Tuning a nanobody against the immunity protein Imm1

The starting design is a 118-residue nanobody modelled against Imm1, an immunity protein from Chitinophaga.

Target sequence: MSIRTRLFSQINNEILSLEQVLHTIRAIRPEDVRYFNDGCFATLHHKLFITCKEQDPENISFRYDDNSGEAWFGVTKPNTSILTDAGDEYHVPLFSFVSREKAMQIITEFFNNPAQKPPSILWEPAEQFEWPYSL

Starting nanobody: QVQLQESGGGLVQAGGSLRLSCAASGTIFRLYSMGWYRQAPGKERELVAGIRTRGTTYYADSVKSRFTISRDNAKNTVYLQMNSLKPEDTAVYYCAAKHRFDLEEIYWGQGTQVTVSS

Predicted structure:
């Protein structure tokens, strides 16, 4: 199973092992996410998107897109609808940021089974949130 | 498909100026964050300057106050005005584009060489 990876400005659409991806995540410095602060791990049918707060690789948010085109956001607090701007009007749930260590666990779970939303975090559908624009 | 073409590189003496341009095609330019990165031999590619879709700018500390990024959405072009150039600015300069909402891709140009002689 091949997982195509784009990660910040460091990795651009390469097929990488889980270990190569985790090495990059462990090594990320604030300057590495100063500008292009997002990424994508993709199979043909399932995608996991990663977004850091600008200059803050310790605060990481995830989106999961399933094979039907539905989008889901990882949350740390259920039943909320409030969003925050993670950069350039790309919004994520206010209560969605996890530590780098937790993010590496979520990425590992995706690499092990991309067809399943990573089970170590709660996932809520995009339509639950108060989007300032059309999805 | 976004295609990016840099121009404006060349050889310049220290203290001089250059203006880089990057023309974008194949997309709706106003939806893209644009940036300039550079890479010197043996070094990692680094951010030089960025400009978001709504005009917010970002600069590396090493070029702040000397370089100015701007964009012209009518011409689908981003610019980098480089003043007070130093030999340390010698590198290949790459234009980059990332869509505001579609996070799968960063598009990169082929690069343009800037060489600053002492």
């Amino acid at each position: 199973m091949s997982i195509r990876t784009r990660l910040f400005s460091q990795i651009n659409n390469e097929i990488l092992s889980l270990e190569q991806v985790l090495h990059t995540i462990r090594a990320i410095r604030p300057e590495d996410v100063r500008y292009f602060n997002d990424g994508c791990f993709a199979t043909l049918h399932h995608k996991l998107f990663i977004t850091c707060k600008e200059q803050d690789p310790e605060n990481i948010s995830f989106r999961y897109d399933d094979n039907s085109g539905e989008a889901w956001f990882g949350v740390t607090k259920p039943n909320t609808s409030i969003l925050t701007d993670a950069g350039d009007e790309y919004h994520v749930p206010l209560f969605s940021f996890v530590s780098r260590e937790k993010a590496m666990q979520i990425i590992t779970e995706f690499f092990n089974n991309p067809a399943q939303k990573p089970p170590s975090i709660l996932w809520e559908p995009a339509e639950q949130f108060e989007w300032p624009y059309s999805l | 498909q976004v295609q990016l073409q840099e121009s404006g590189g060349g050889l310049v003496q220290a203290g001089g100026s250059l203006r880089l341009s990057c023309a974008a095609s194949g997309t709706i330019f106003r939806l893209y964050s644009m940036g300039w990165y550079r890479q010197a031999p043996g070094k990692e590619r680094e951010l030089v300057a960025g400009i978001r879709t709504r005009g917010t700018t970002y600069y590396a500390d090493s070029v702040k106050s000397r370089f100015t990024i701007s964009r012209d959405n009518a011409k689908n072009t981003v610019y980098l005005q480089m003043n007070s150039l130093k030999p340390e600015d010698t590198a290949v300069y790459y234009c980059a584009a990332k869509h505001r909402f579609d996070l799968e891709e960063i598009y990169w140009g082929q690069g343009t060489q800037v060489t600053v002689s002492s």

Residues are numbered sequentially along each chain, without an antibody numbering scheme. The nanobody's CDR1, CDR2 and nearby framework gather around target Y35 and F36, with CDR2 also reaching target D88 and E89. CDR3 stretches across strands carrying target R6, D38, K47 and F49. All structures and outcomes here are computed predictions, not measurements. Each variant edits the running best, initially this design.

Does A96L strengthen the nanobody's hold on the target? Result: no, predicted binding is much weaker. At the base of CDR3, A96 rests against target F36. With leucine there is no reliable pose, perhaps because the space only fits a small side chain.

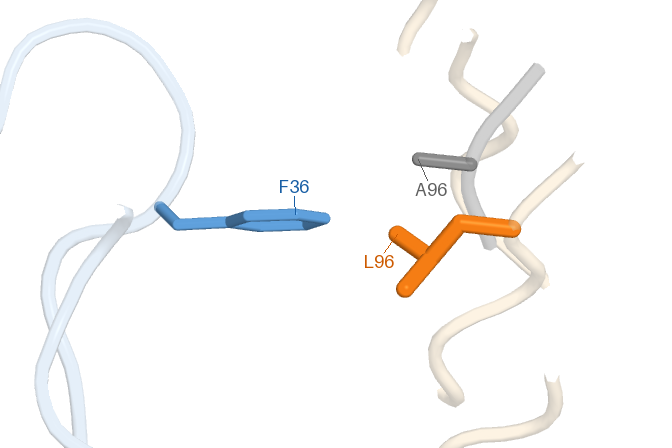
A96L beside target F36, with the old side chain gray, the new one orange and target residues blue. Only one of the repeated predictions is pictured each time, with dashes for its possible hydrogen bonds; some don't hold up in repeat predictions, and the text doesn't count them.

Is R52K likely to hurt the interaction? Result: no, it probably stays about the same. In CDR2, lysine keeps arginine's packing on target Y35 and D88 and its salt bridge to target E54. Hydrogen bonds from this side chain to the Y35 backbone and from binder T53's backbone to D88 disappear at little apparent cost. R52 stays.

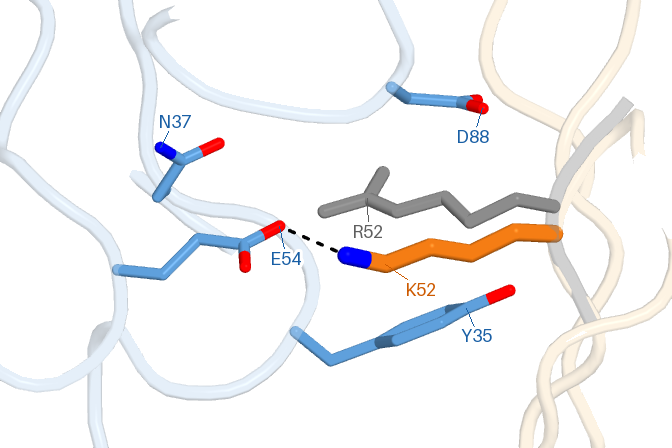
R52K with target Y35, E54 and D88.

Would T53Y/E104R be preferred over the running best? Result: no, the running best is predicted to bind far better. T53 in CDR2 hydrogen-bonds to target D88, and E104 in CDR3 pairs with target K47. The variant has no dependable pose. Tyrosine may be too bulky, or arginine repelled by K47, but the two cannot be separated.

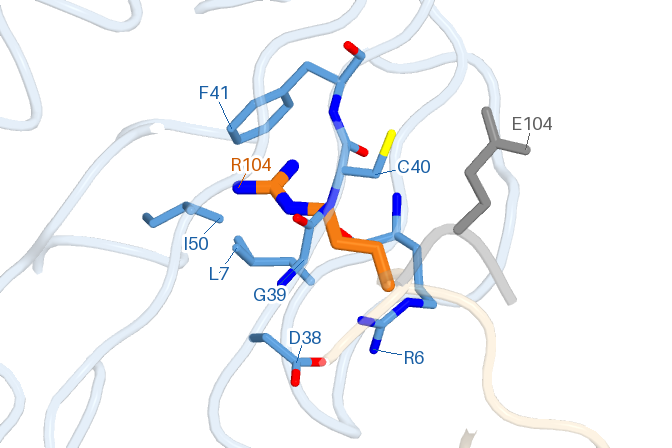
E104R laid onto the earlier design's pose, near target R6, D38 and C40.

Does G35M/G50V gain or lose affinity? Result: it loses a great deal of predicted affinity. These glycines, in CDR1 and CDR2, only graze target Y35. No convincing pose emerges, suggesting that one or both new side chains take up room the tyrosine needs.

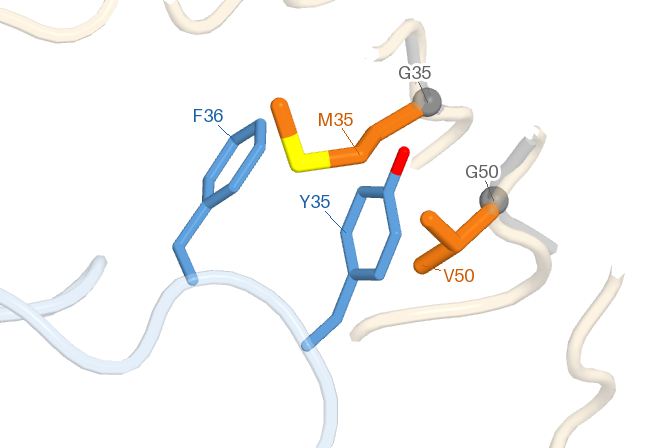
G35M/G50V laid onto the earlier design's pose, beside target Y35 and F36.

How does E104T stack up against the running best? Result: ahead on predicted binding. Threonine swaps the salt bridge with target K47 for a hydrogen bond, still touches target C40, and gives up contact with target F49. A short polar side chain may simply fit better, though the contacts alone do not explain the gain. E104T is carried forward.

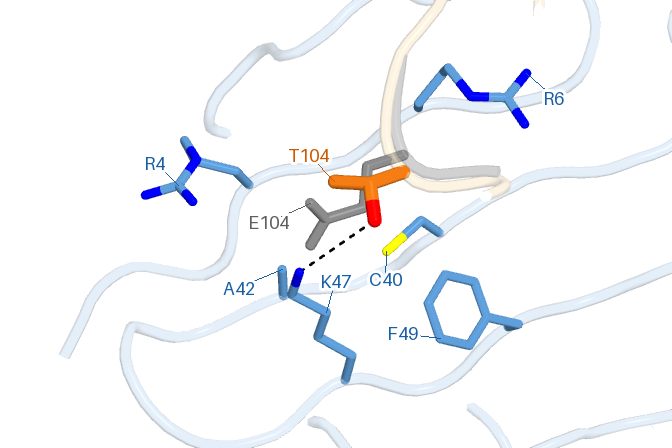
E104T with target C40, K47 and F49.

True or false: L103F/I106L makes a weaker binder. Result: false, it is predicted to be stronger. In CDR3, F103 keeps leucine's contacts with target D38, F49 and Y90 and adds G39, plausibly filling this partly aromatic patch better. L106 lies against target R6 and F36 as isoleucine did, and restores a backbone hydrogen bond to target N12. Binder R100 gains contacts with target D88 and Y90, while T104 loses its backbone bond to R6. The pair shares the credit and joins E104T in the running best.

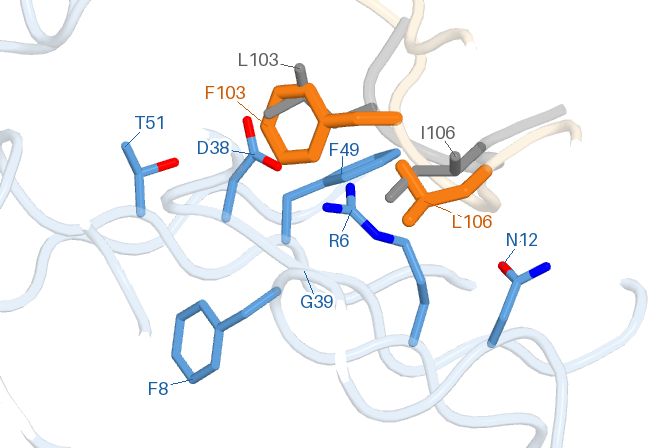
L103F/I106L with target R6, N12, G39 and F49.

Does S33T/T104V tighten binding? Result: no, modelled binding falls sharply. In CDR1, T33 keeps serine's hydrogen bond to target D88 and adds contact with target Y35. V104 touches target C40, K47 and F49 but has no hydroxyl to bond with K47. Binder Y37 and A96 also lose touch with target S9 and F36, respectively. Either edit could be responsible.

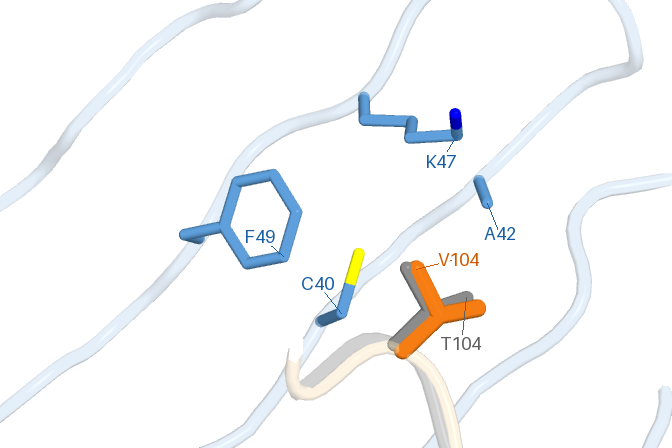
T104V with target C40, K47 and F49.

Is S33T/K98R likely to harm the interaction? Result: yes, it likely does. In CDR3, R98 keeps lysine's contact with target F36 and salt bridge to target D38, adding a bridge to D88 and contact with R6. T33 retains its D88 bond and now touches target Y35 and F36. These extra contacts do not explain the decline, though crowding is possible.

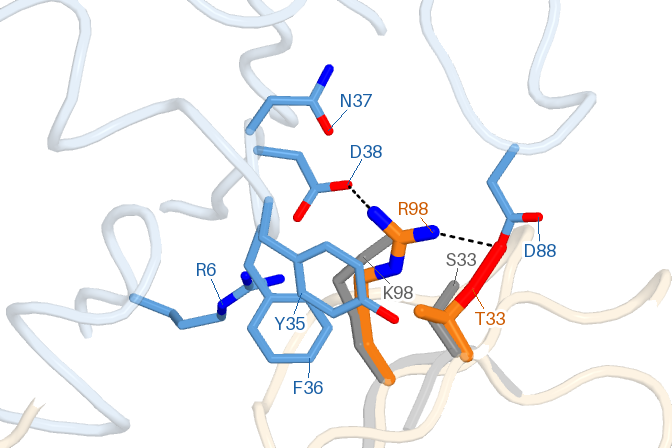
S33T/K98R with target Y35, F36, D38 and D88.

Would G50P engage the target better than the running best? Result: no, its predicted binding is far poorer. Proline presses on target Y35 where glycine only brushed it, and binder Y37 and A96 lose their contacts with target S9 and F36. Added bulk or a constrained backbone may shift how the nanobody sits.

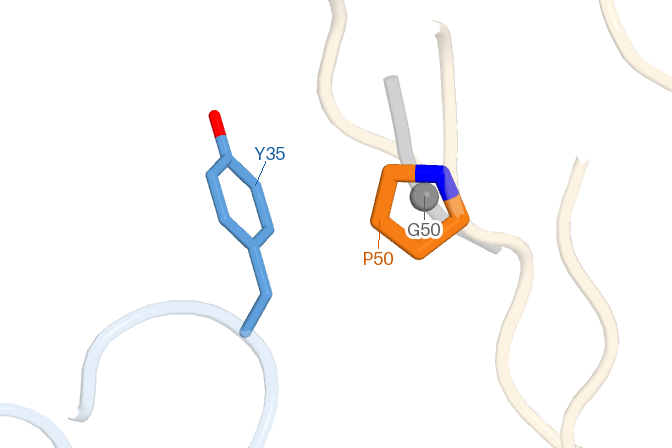
G50P beside target Y35.

Does R52K gain or lose affinity on the updated running best? Result: neither; predicted affinity is roughly conserved. Lysine again packs against target Y35 and D88 and drops the Y35 backbone bond. It also forms a salt bridge to target E54, which arginine lacks in this design. The trade looks even, and R52 remains.

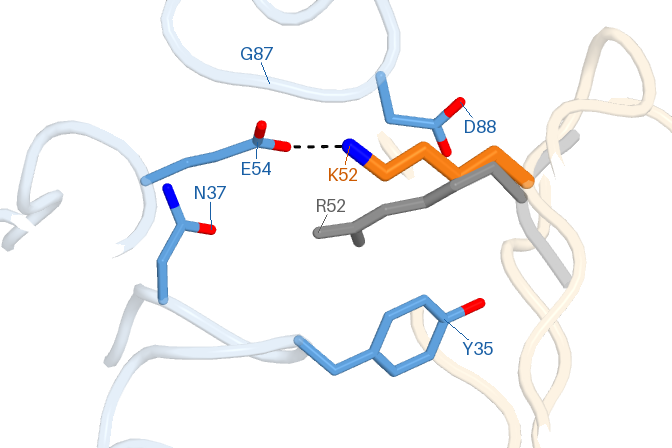
R52K with target Y35, E54 and D88.

How does S33N compare with the running best? Result: behind on predicted binding. Asparagine preserves the hydrogen bond to target D88, but binder T53 stops packing there and binder R100 loses its contacts with target D88 and Y90. The larger side chain may disturb its neighbours.

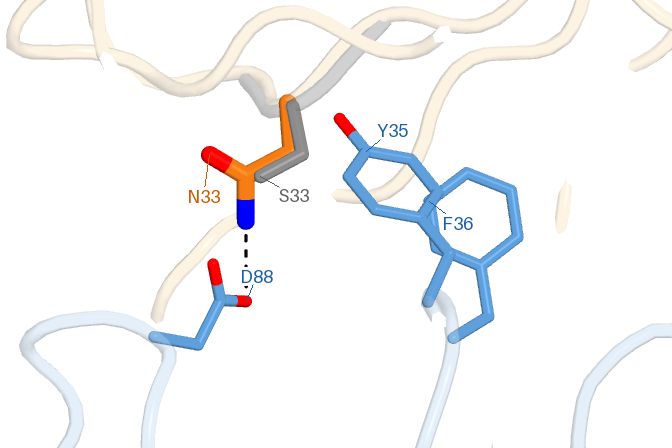
S33N with target Y35, F36 and D88.

True or false: G50A/Y58R weakens binding. Result: true, and the predicted loss is large. A50 now leans on target Y35. In CDR2, R58 keeps tyrosine's contact with Y35 but also meets the like-charged target R34. Binder D102 and E105 gain contacts with target K47 and N13, yet binder Y37 and A96 lose theirs, as with G50P. That resemblance points to position 50 without clearing Y58R.

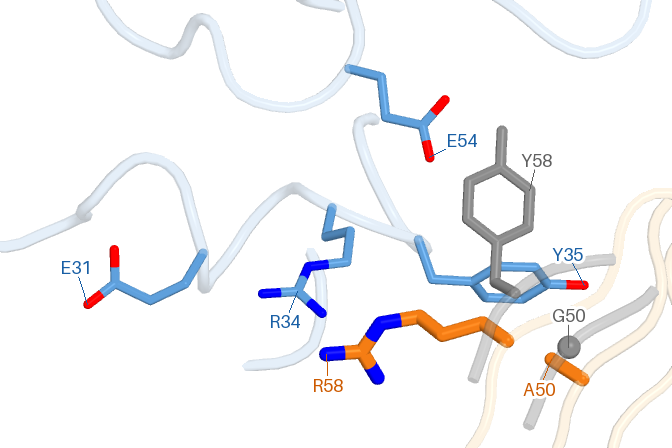
G50A/Y58R with target R34 and Y35.

Does L106M improve the grip on the target? Result: no, computed binding gets weaker. Methionine keeps leucine's contacts with target R6, F36 and N12, but binder A96 comes away from F36. Leucine's branched shape may support this spot better than a flexible chain.

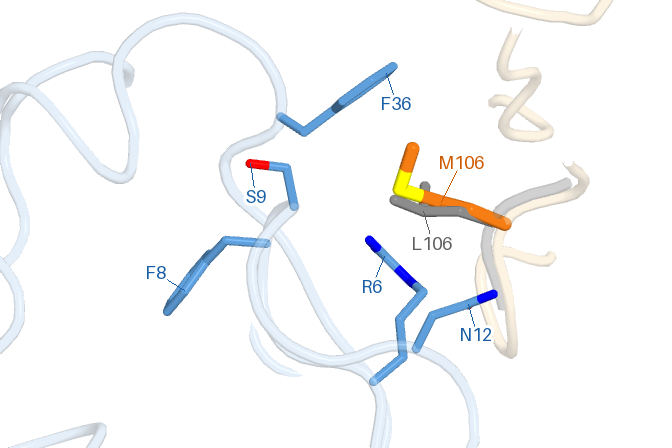
L106M with target R6, N12 and F36.

Is K98F/L106Y likely to hurt binding? Result: yes, it likely hurts badly. Both original residues touch target F36, and K98 also pairs with target D38. The variant has no trustworthy pose. Losing the charge or squeezing in either ring could be the cause.

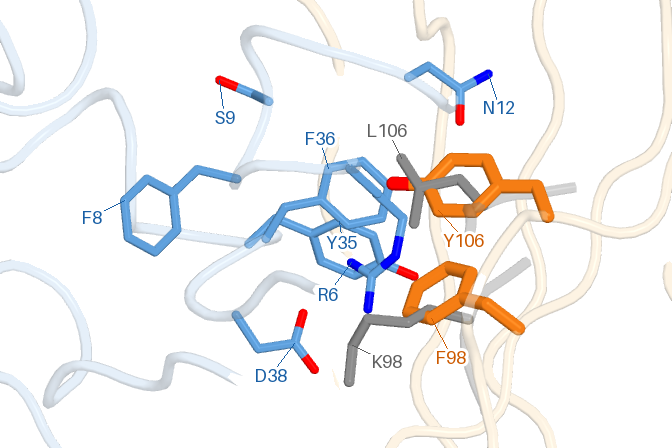
K98F/L106Y with target R6, F36 and D38.

Would T53A be preferred over the running best? Result: no, neither is predicted to bind better. Alanine gives up threonine's hydrogen bonds and scarcely reaches target D88. Binder R100 gains a bond to the target E89 backbone but leaves Y90, and binder E105 loses its bond to target N13. T53 stays, although its bonds appear dispensable.

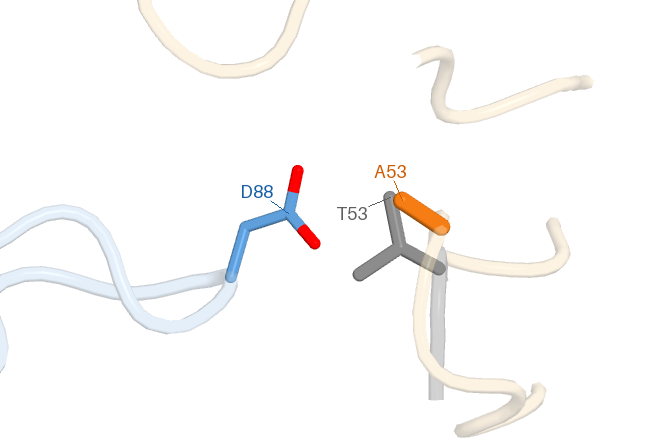
T53A beside target D88.

Does F103V/L106Q gain or lose affinity? Result: predicted affinity drops steeply. Valine shrinks the side chain lying on target F49 and Y90, while glutamine brings a polar group to target F36. Either could weaken hydrophobic packing, and no credible pose remains to tell them apart.

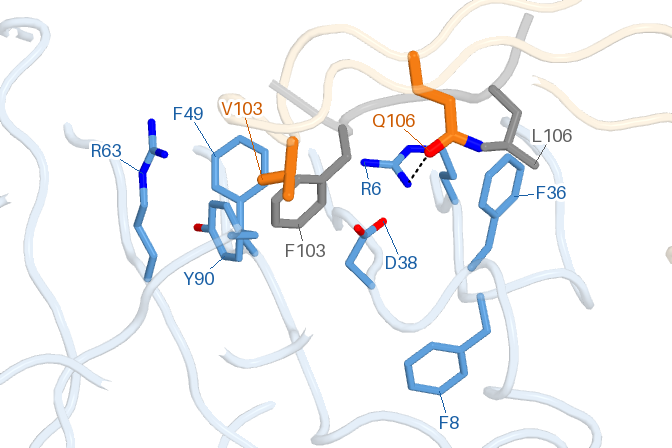
F103V/L106Q with target F36, F49 and Y90.

Where does R100N stand against the running best? Result: roughly level in predicted binding. This CDR3 arginine bridges to target E89, touches Y90 and bonds to the D88 backbone. Asparagine merely rests against D88, while binder F101 gains contact with target R63. The salt bridge seems to add little, but R100 is kept.

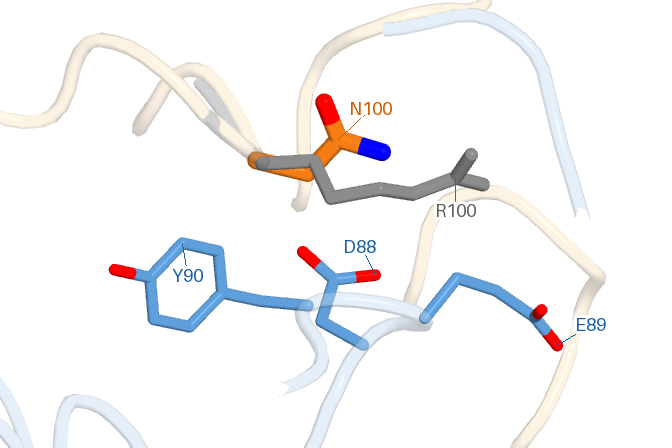
R100N with target D88, E89 and Y90.

True or false: F103V alone makes a weaker binder. Result: true, it is predicted to be much weaker. Valine keeps the backbone bond to target R6 and contacts with D38 and F49, but cannot reach G39 or Y90. Binder R100 also loses Y90. Since leucine and phenylalanine both reach that tyrosine, valine is probably too short.

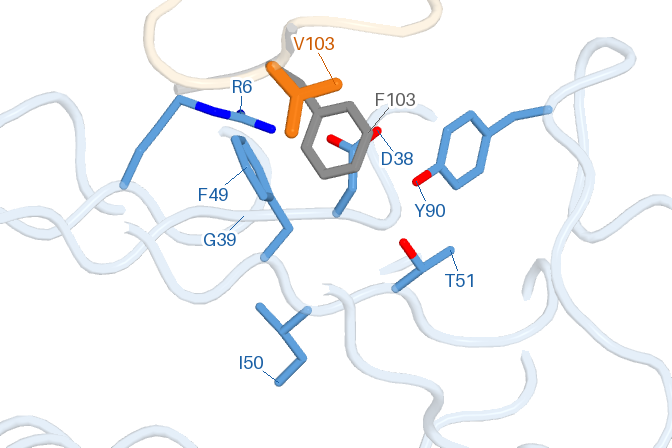
F103V with target G39, F49 and Y90.

The best design overall carries L103F/E104T/I106L. It is predicted to bind far better than the start, with moderate confidence in the modelled interface.

Final nanobody: QVQLQESGGGLVQAGGSLRLSCAASGTIFRLYSMGWYRQAPGKERELVAGIRTRGTTYYADSVKSRFTISRDNAKNTVYLQMNSLKPEDTAVYYCAAKHRFDFTELYWGQGTQVTVSS

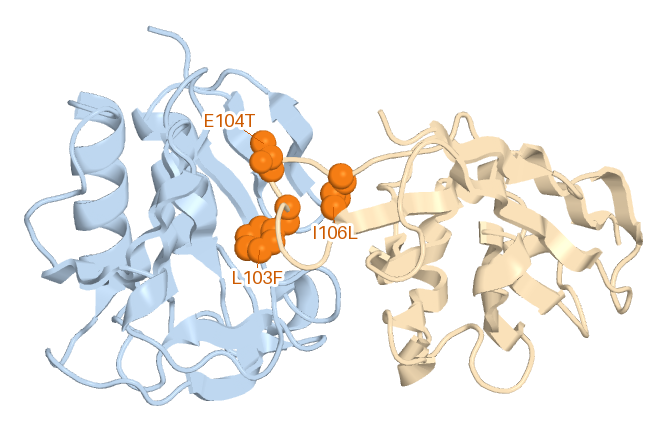
The final complex, with the target pale blue, the binder pale orange and side chains that differ from the start as orange spheres.

For this target, the predictions favor a well-fitted CDR3: a large hydrophobic residue at 103 spanning target F49 and Y90, a short polar threonine at 104 beside target K47, and leucine at 106 against target R6 and F36. They support keeping K98 opposite target D38 and S33 opposite target D88, though only position 33 was changed alone.

Around target Y35 and F36, the predictions favor leaving room, with glycine at 50, alanine at 96 and probably glycine at 35. Binder positions 52, 53 and 100 are more forgiving, accepting lysine, alanine and asparagine, respectively. The changes to avoid are shortening 103, adding bulk near those two target rings, and collecting extra contacts at the expense of the packing already there.